# Reading a binder interface on a GNAT acetyltransferase

The target is a GNAT family acetyltransferase from *Streptococcus*, possibly one domain of a longer protein. The binder is a minibinder of 65 residues.

Target sequence: MESLANDLVDCPPGKELSDKYFLGFWDKERLVAILDLIDGYPTEDTAYIGLFMVDSRLAGQGLGSKIIAELLSQLATHFKKVRLGYVESNPQASHFWSKVGFCPTGEVKELAGKTIVIAEYALDEY

Starting binder sequence: MLRIKRFQSPEPQYLPGTGILVEPPTPEEKKEMLKAYRIAKKVEKGEADEEEEEEWSGLAEPLYQ

No binding outcome here was measured at the bench; each one, like each structure, is computed by a model.

In the starting model, the binder adds strands to the target's sheet. Its first strand (binder Arg3 and Lys5, then Phe7 just beyond) pairs backbone to backbone with target Trp26, Gly24 and Phe22. A second strand, around binder Ser57 to Ala60, pairs with target Val54 and Phe52. Between them, a binder helix carrying Met33, Ala36, Tyr37 and Ala40 lies over target residues such as Leu23, Ile34 and Leu51. A loop from Leu15 to Ile20 reaches target Leu71 to Thr77, and the tail, ending near Tyr64, sits by target Asp10 to Pro12.

Each variant below is compared with the template, the best design so far.

## 1. L2R, L34V and Q65H

Binder Leu2, just before the first strand, nestles against target Asp27, Val32 and Ile67. Leu34, on the helix, touches target Leu4, while Gln65, at the tail's end, has no lasting contact. Is predicted binding diminished when all three are replaced?

Yes, it is diminished, so the template stays. Arg2 now lies on target Trp26 and Leu63, Val34 shifts to target Glu2, and His65 only grazes Pro13 and Glu110. A charged side chain probably suits the greasy surroundings of position 2 less well than leucine, though the three replacements are not separated.

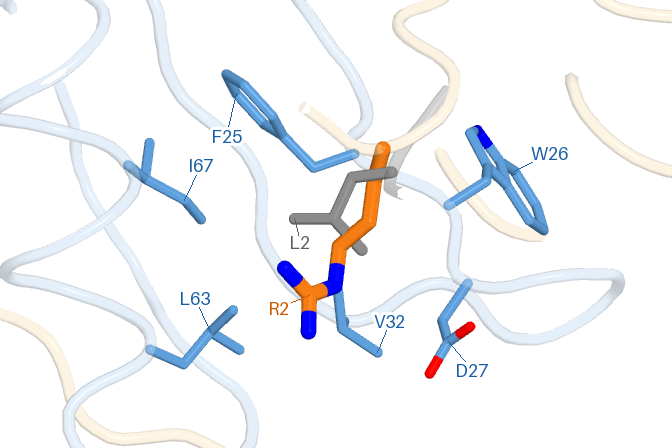
Close-up of L2R with target Phe25, Trp26, Asp27, Val32, Leu63 and Ile67; the old side chain is gray, the new one orange and the target blue. Dashes in these pictures mark polar contacts in a single prediction; a bond that most other predictions lack is treated as absent in the text.

## 2. G58L

Binder Gly58 sits in the second strand. With no side chain, it offers only a backbone hydrogen bond to target Asn90. Is the G58L variant worth pursuing for binding?

Yes, it is predicted to bind better, and it becomes the template. Leu58 keeps the bond to Asn90 and adds contact with target Met53. The likely gain is hydrophobic surface meeting hydrophobic surface where glycine had none to give.

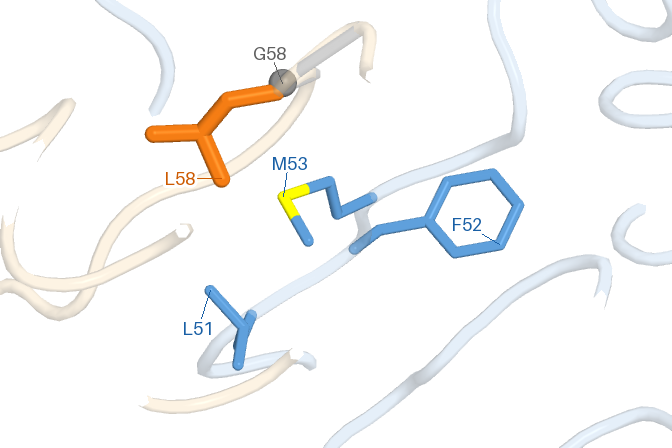
Close-up of G58L with target Leu51, Phe52 and Met53.

## 3. I4V and E61I

Binder Ile4, in the first strand, touches target Leu23 and Phe25. Glu61, just after the second strand, pairs through its backbone with target Gly85, rests on Val87 and forms a salt bridge with Lys114. Is this variant worse than the template at binding the target?

No, the two are predicted to be about equivalent, and the template stays. Val4 keeps both of its neighbors. Ile61 keeps the backbone pairing but gives up the salt bridge and Val87 for contact with target Ile116. One reading is that a hydrophobic contact makes up for the lost charge pair.

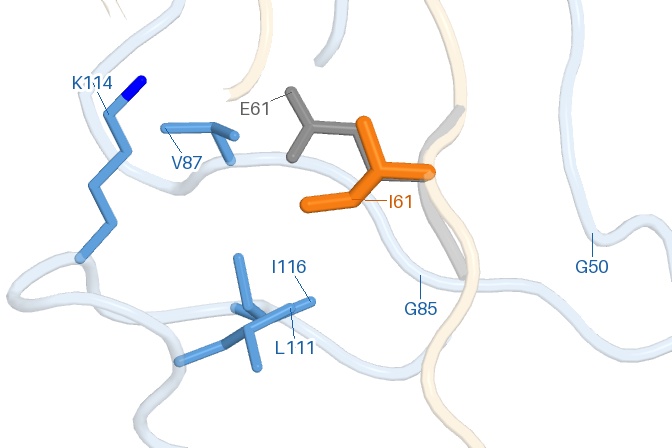
Close-up of E61I with target Gly50, Gly85, Val87, Leu111, Lys114 and Ile116.

## 4. E29Q

Binder Glu29, at the start of the helix, lies against target Trp26. Glutamine is almost the same size but carries no charge. Does the replacement damage binding to the target?

It doesn't; predicted binding is about stable, and the template is kept. Gln29 still rests on Trp26. The charge at this position apparently matters little, as its one contact is with an aromatic ring rather than a charged partner.

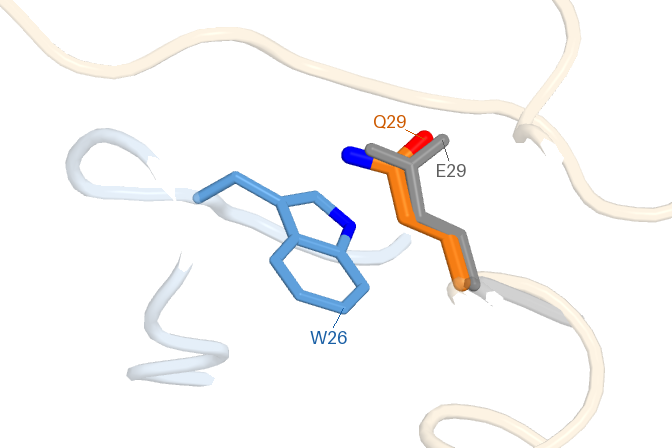
Close-up of E29Q with target Trp26.

## 5. F7A and L63A

Two large hydrophobic residues shrink together. Binder Phe7, after the first strand, touches target Leu8 and Phe22 and pairs with Phe22 through its backbone. Leu63, in the tail, has a backbone hydrogen bond to target Tyr48 and touches Tyr48, Gly85, Ile116 and Ile118. What is the verdict?

Beneficial, by prediction, and both alanines enter the template. Ala7 keeps the pairing and contact with Phe22 but loses Leu8. Ala63 keeps its bond to Tyr48 and now touches Lys109 and Ile116. Elsewhere, binder Lys41 forms a salt bridge with target Asp10. The contacts do not clearly explain the gain, nor which alanine brings it.

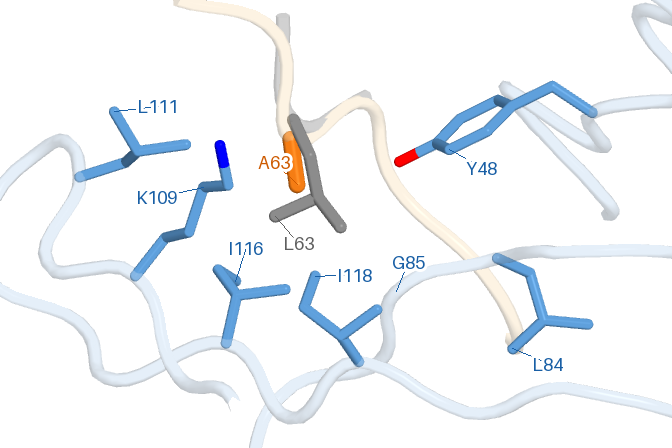
Close-up of L63A with target Tyr48, Leu84, Gly85, Lys109, Leu111, Ile116 and Ile118.

## 6. L2H, L59F and E61D

Binder Leu2 again touches target Asp27, Val32 and Ile67. Leu59, in the second strand, pairs with target Phe52, has a backbone bond to Trp97 and sits among Phe52, Gln92, Ala93, Phe96 and Trp97. Glu61 holds Gly85, Val87 and Lys114. Could you kindly say whether the binder attaches better after these replacements?

No, it is predicted to attach far less well, and the template stays. His2 keeps Asp27 but trades Val32 and Ile67 for Trp26. Phe59 keeps all its contacts and adds Val54. Asp61 keeps only the backbone pairing with Gly85; its shorter side chain may not reach Lys114. The trio leaves the blame undivided.

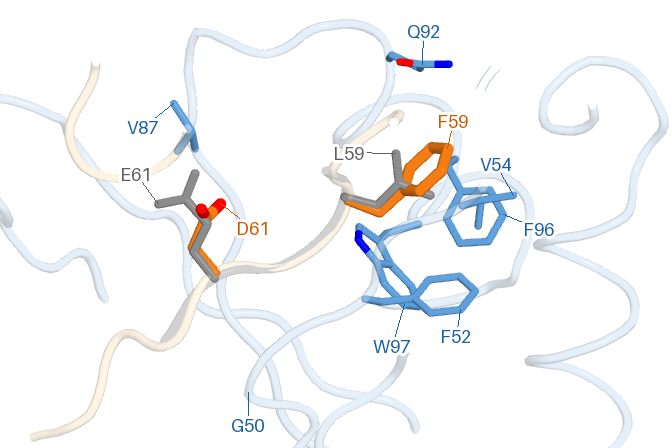
Close-up of L59F and E61D with target Gly50, Phe52, Val54, Val87, Gln92, Phe96 and Trp97.

## 7. L15M, A60E and A63V

Binder Leu15, in the loop before the helix, touches target Tyr21 and Leu23. Ala60, at the end of the second strand, pairs with target Phe52 and touches Trp97. Ala63 holds Tyr48, Lys109 and Ile116. Is predicted binding diminished in this variant?

Yes, strongly, so the template is unchanged. Met15 swaps Leu23 for Leu37, and Val63 keeps its predecessor's contacts. Glu60 gains many: its side chain hydrogen-bonds to the backbone of target Leu51 and Gly85 and reaches Ile49, Gly50 and Leu84. More contact does not mean better binding here, perhaps because a charge is being placed among mostly hydrophobic neighbors.

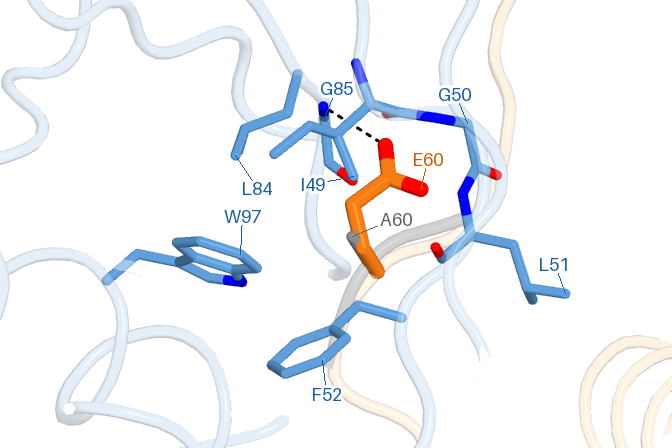
Close-up of A60E with target Ile49, Gly50, Leu51, Phe52, Leu84, Gly85 and Trp97.

## 8. L59F

Here the replacement at binder position 59 stands alone. Leu59 still pairs with target Phe52 and sits against Gln92, Ala93, Phe96 and Trp97. Is the variant worth pursuing for binding?

Not for binding; the prediction is about unchanged, and the template keeps leucine. Phe59 retains every contact and adds target Val54 and Ala59, while neighboring binder Ser57 loses a hydrogen bond to Gln92. Both side chains are large and hydrophobic, which probably explains why they are interchangeable. It also suggests that the heavy loss in the L2H, L59F, E61D variant stems from its other replacements.

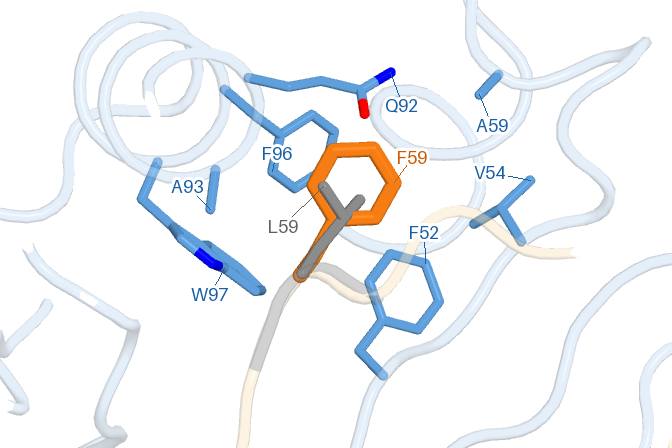
Close-up of L59F with target Phe52, Val54, Ala59, Gln92, Ala93, Phe96 and Trp97.

## 9. A36K and E55I

Binder Ala36, on the helix, touches target Ile34. Glu55, just before the second strand, hydrogen-bonds with target Ser56 through its backbone. Is this variant worse than the template at binding the target?

Yes, it is predicted to be worse, and the template stays. Lys36 keeps Ile34 and adds Leu31, while Ile55 keeps the same backbone bonds. Little in the contacts accounts for the loss; a charged lysine beside two hydrophobic residues is one possible cause.

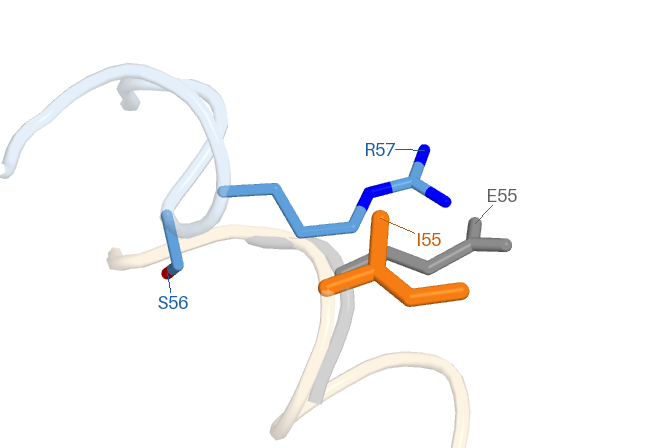
Close-up of E55I with target Ser56 and Arg57.

## 10. M1S, E55R and L59F

Binder Met1 only skims target Trp26. Glu55 has its backbone bonds to Ser56 but no side-chain partner, and Leu59 fills its usual place by Phe96 and Trp97. Do these replacements damage binding to the target?

They don't; predicted binding improves, and all three join the template. Ser1 touches no more than Met1 did, and Phe59 again adds Val54 and Ala59. Arg55 gains most, with a salt bridge to target Asp55 and a side-chain hydrogen bond to the backbone of Leu31. Since L59F alone changes little, opposite charges meeting at position 55 are the likeliest reason, though M1S is not ruled out.

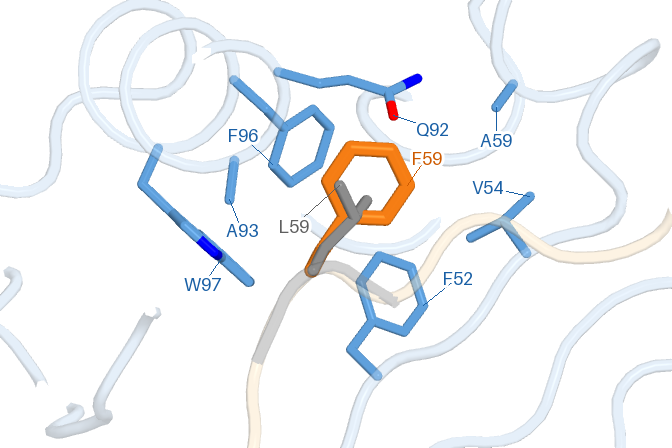
Close-up of L59F with target Phe52, Val54, Ala59, Gln92, Ala93, Phe96 and Trp97.

## 11. A60I

Binder Ala60 pairs with target Phe52 and touches Trp97. Isoleucine is larger but, unlike glutamate, uncharged. What is the verdict?

Detrimental, by prediction; alanine stays in the template. Ile60 keeps the pairing and reaches target Gly50, Leu51, Leu84 and Tyr86 as well. Meanwhile, on the binder's helix, Tyr37 exchanges its bond to the backbone of Asp7 for one to Asp10, and Ala40 leaves Leu51. Size alone may be a problem here, with the bulk disturbing contacts nearby.

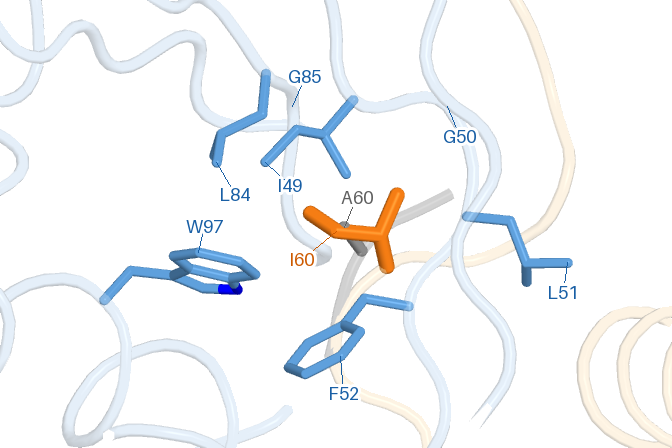
Close-up of A60I with target Ile49, Gly50, Leu51, Phe52, Leu84, Gly85 and Trp97.

## 12. P16W and G17Q

In the binder's loop, Pro16 touches target Tyr21 and Asp39, and Gly17 has a backbone hydrogen bond to Thr77. Could you kindly say whether the binder attaches better with both replaced?

No, about as before, according to the prediction, so the template stays. Trp16 spreads over Leu37, Leu75, His78 and Phe79 and hydrogen-bonds to Asp39, but Gln17 is left with only a light touch on Thr77. Binder Gln8, Leu15 and Thr18 each lose a contact too, which may offset what the large aromatic ring gains.

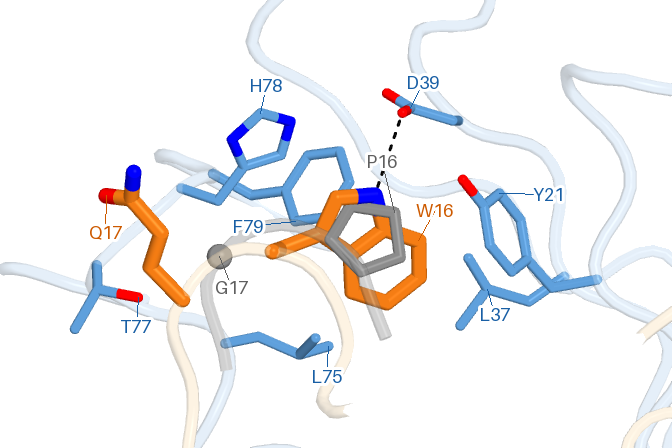
Close-up of P16W and G17Q with target Tyr21, Leu37, Asp39, Leu75, Thr77, His78 and Phe79.

## 13. S1I and R6L

Binder Ser1 merely skims target Trp26. Arg6, at the end of the first strand, hydrogen-bonds through its side chain to the backbone of target Lys20 and lies along Tyr21 and Leu23. Is predicted binding diminished in this variant?

Yes, it is diminished, and the template holds. Ile1 makes no firmer contact than serine. Leu6 keeps Tyr21 and Leu23 and adds Phe22, but cannot replace the hydrogen bond to Lys20. Losing that polar link is a plausible cause.

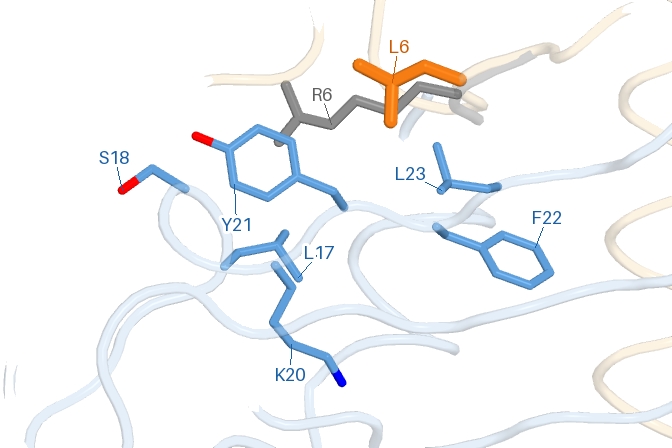
Close-up of R6L with target Leu17, Ser18, Lys20, Tyr21, Phe22 and Leu23.

## 14. Q8P, L58A and Y64K

Binder Gln8 touches target Leu8. Leu58 covers Met53 and keeps its backbone bond to Asn90. Tyr64, in the tail, sits among Asp10, Cys11, Pro12, Tyr41 and Tyr48. Is this variant worth pursuing for binding?

No, it is predicted to bind far worse, so the template stays. Pro8 loses Leu8, and Ala58 keeps both its contacts with less side chain to offer. Lys64 keeps only Asp10. Lysine can answer that negative charge, but it lacks the aromatic ring that lay among the other four. The three losses cannot be weighed separately.

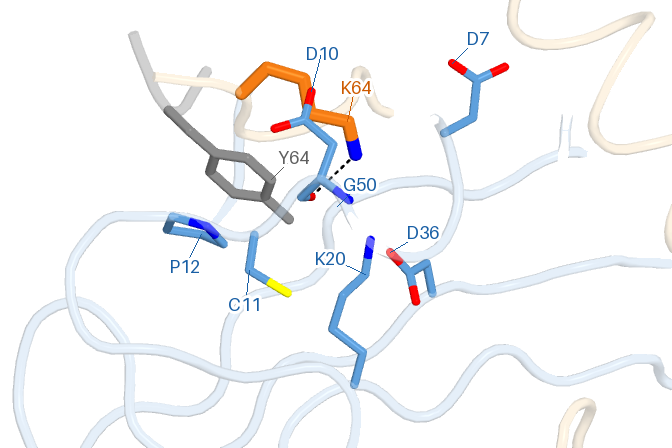
Close-up of Y64K with target Asp7, Asp10, Cys11, Pro12, Lys20, Asp36 and Gly50.

## 15. R55F and F59P

Binder Arg55 holds target Asp55, Leu31 and Ser56. Phe59 pairs with Phe52 along the strand and fills the space by Val54, Ala59, Gln92, Ala93, Phe96 and Trp97. Is this variant worse than the template?

Yes, it is predicted to be far worse, and the template is kept. Phe55 loses the salt bridge and the link to Leu31. Pro59 loses the backbone pairing with Phe52 and touches only Phe52, Phe96 and Trp97. Proline fits poorly into paired strands, and phenylalanine has no charge to offer Asp55; either could contribute.

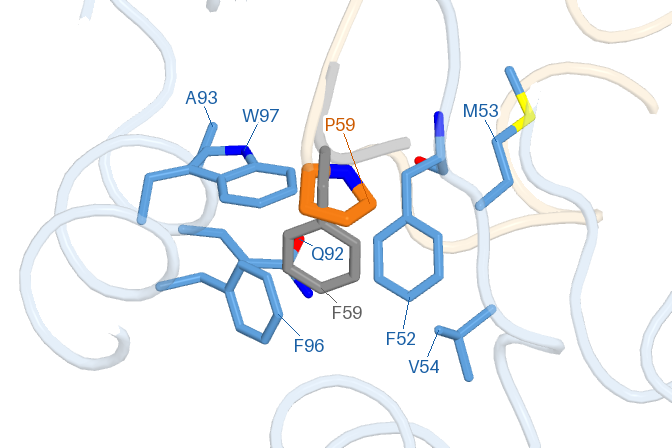
Close-up of F59P with target Phe52, Met53, Val54, Gln92, Ala93, Phe96 and Trp97.

## 16. R6P, A36S and R55D

Two binder arginines go at once: Arg6, bonded to the backbone of target Lys20, and Arg55, paired with target Asp55. Ala36, touching Ile34, becomes serine. Do these replacements damage binding to the target?

They do; predicted binding suffers heavily, and the template stands. Pro6 just brushes Phe22 and Leu23, and Ser36 still touches Ile34. Asp55 keeps its backbone bonds to Ser56 but loses the salt bridge and Leu31. Placing a negative charge near target Asp55 is probably unfavorable, and Arg6's lost bond may add to the harm.

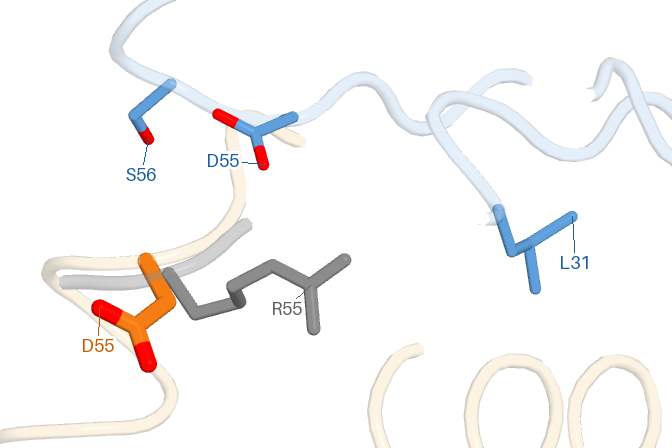
Close-up of R55D with target Leu31, Asp55 and Ser56.

## The best design

The last template, from the M1S, E55R, L59F variant, is the overall best and is predicted to bind far better than the start. It differs by M1S, F7A, E55R, G58L, L59F and L63A.

Final binder sequence: SLRIKRAQSPEPQYLPGTGILVEPPTPEEKKEMLKAYRIAKKVEKGEADEEEEERWSLFAEPAYQ

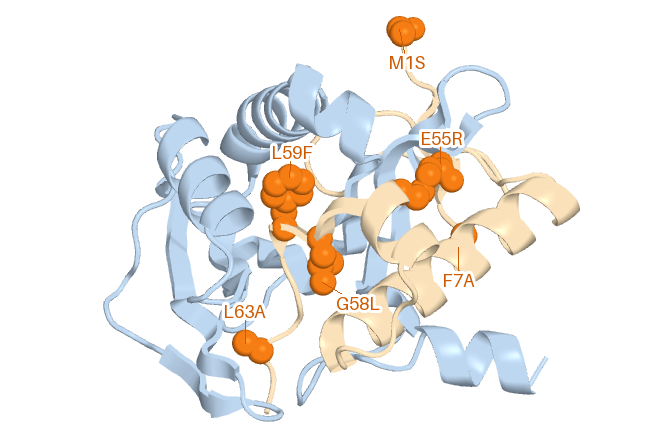
The whole final complex, with the target pale blue, the binder pale orange and the side chains that differ from the start shown as orange spheres.

## What this target wants from a binder

The predictions favor two paired strands with the right side chains along them. In the second strand, position 58 wants a hydrophobic residue such as leucine over target Met53, and position 59 a large one, leucine or phenylalanine, beside Phe96 and Trp97. Position 60 is best kept small: isoleucine alone is worse, and glutamate appears in a far worse variant, despite extra contacts in both.

Arginine looks best at position 55, facing target Asp55, and at position 6, reaching the backbone of Lys20. Leucine at position 2 and tyrosine at 64 also look worth keeping. The evidence for these four is less certain, since their replacements were always tested in company.

Other places are more forgiving. Position 29 accepts glutamine, the I4V and E61I pair costs little, and alanines at 7 and 63 together help. The predictions advise against charge in hydrophobic surroundings, proline in the paired strands, and counting contacts as if each were a gain.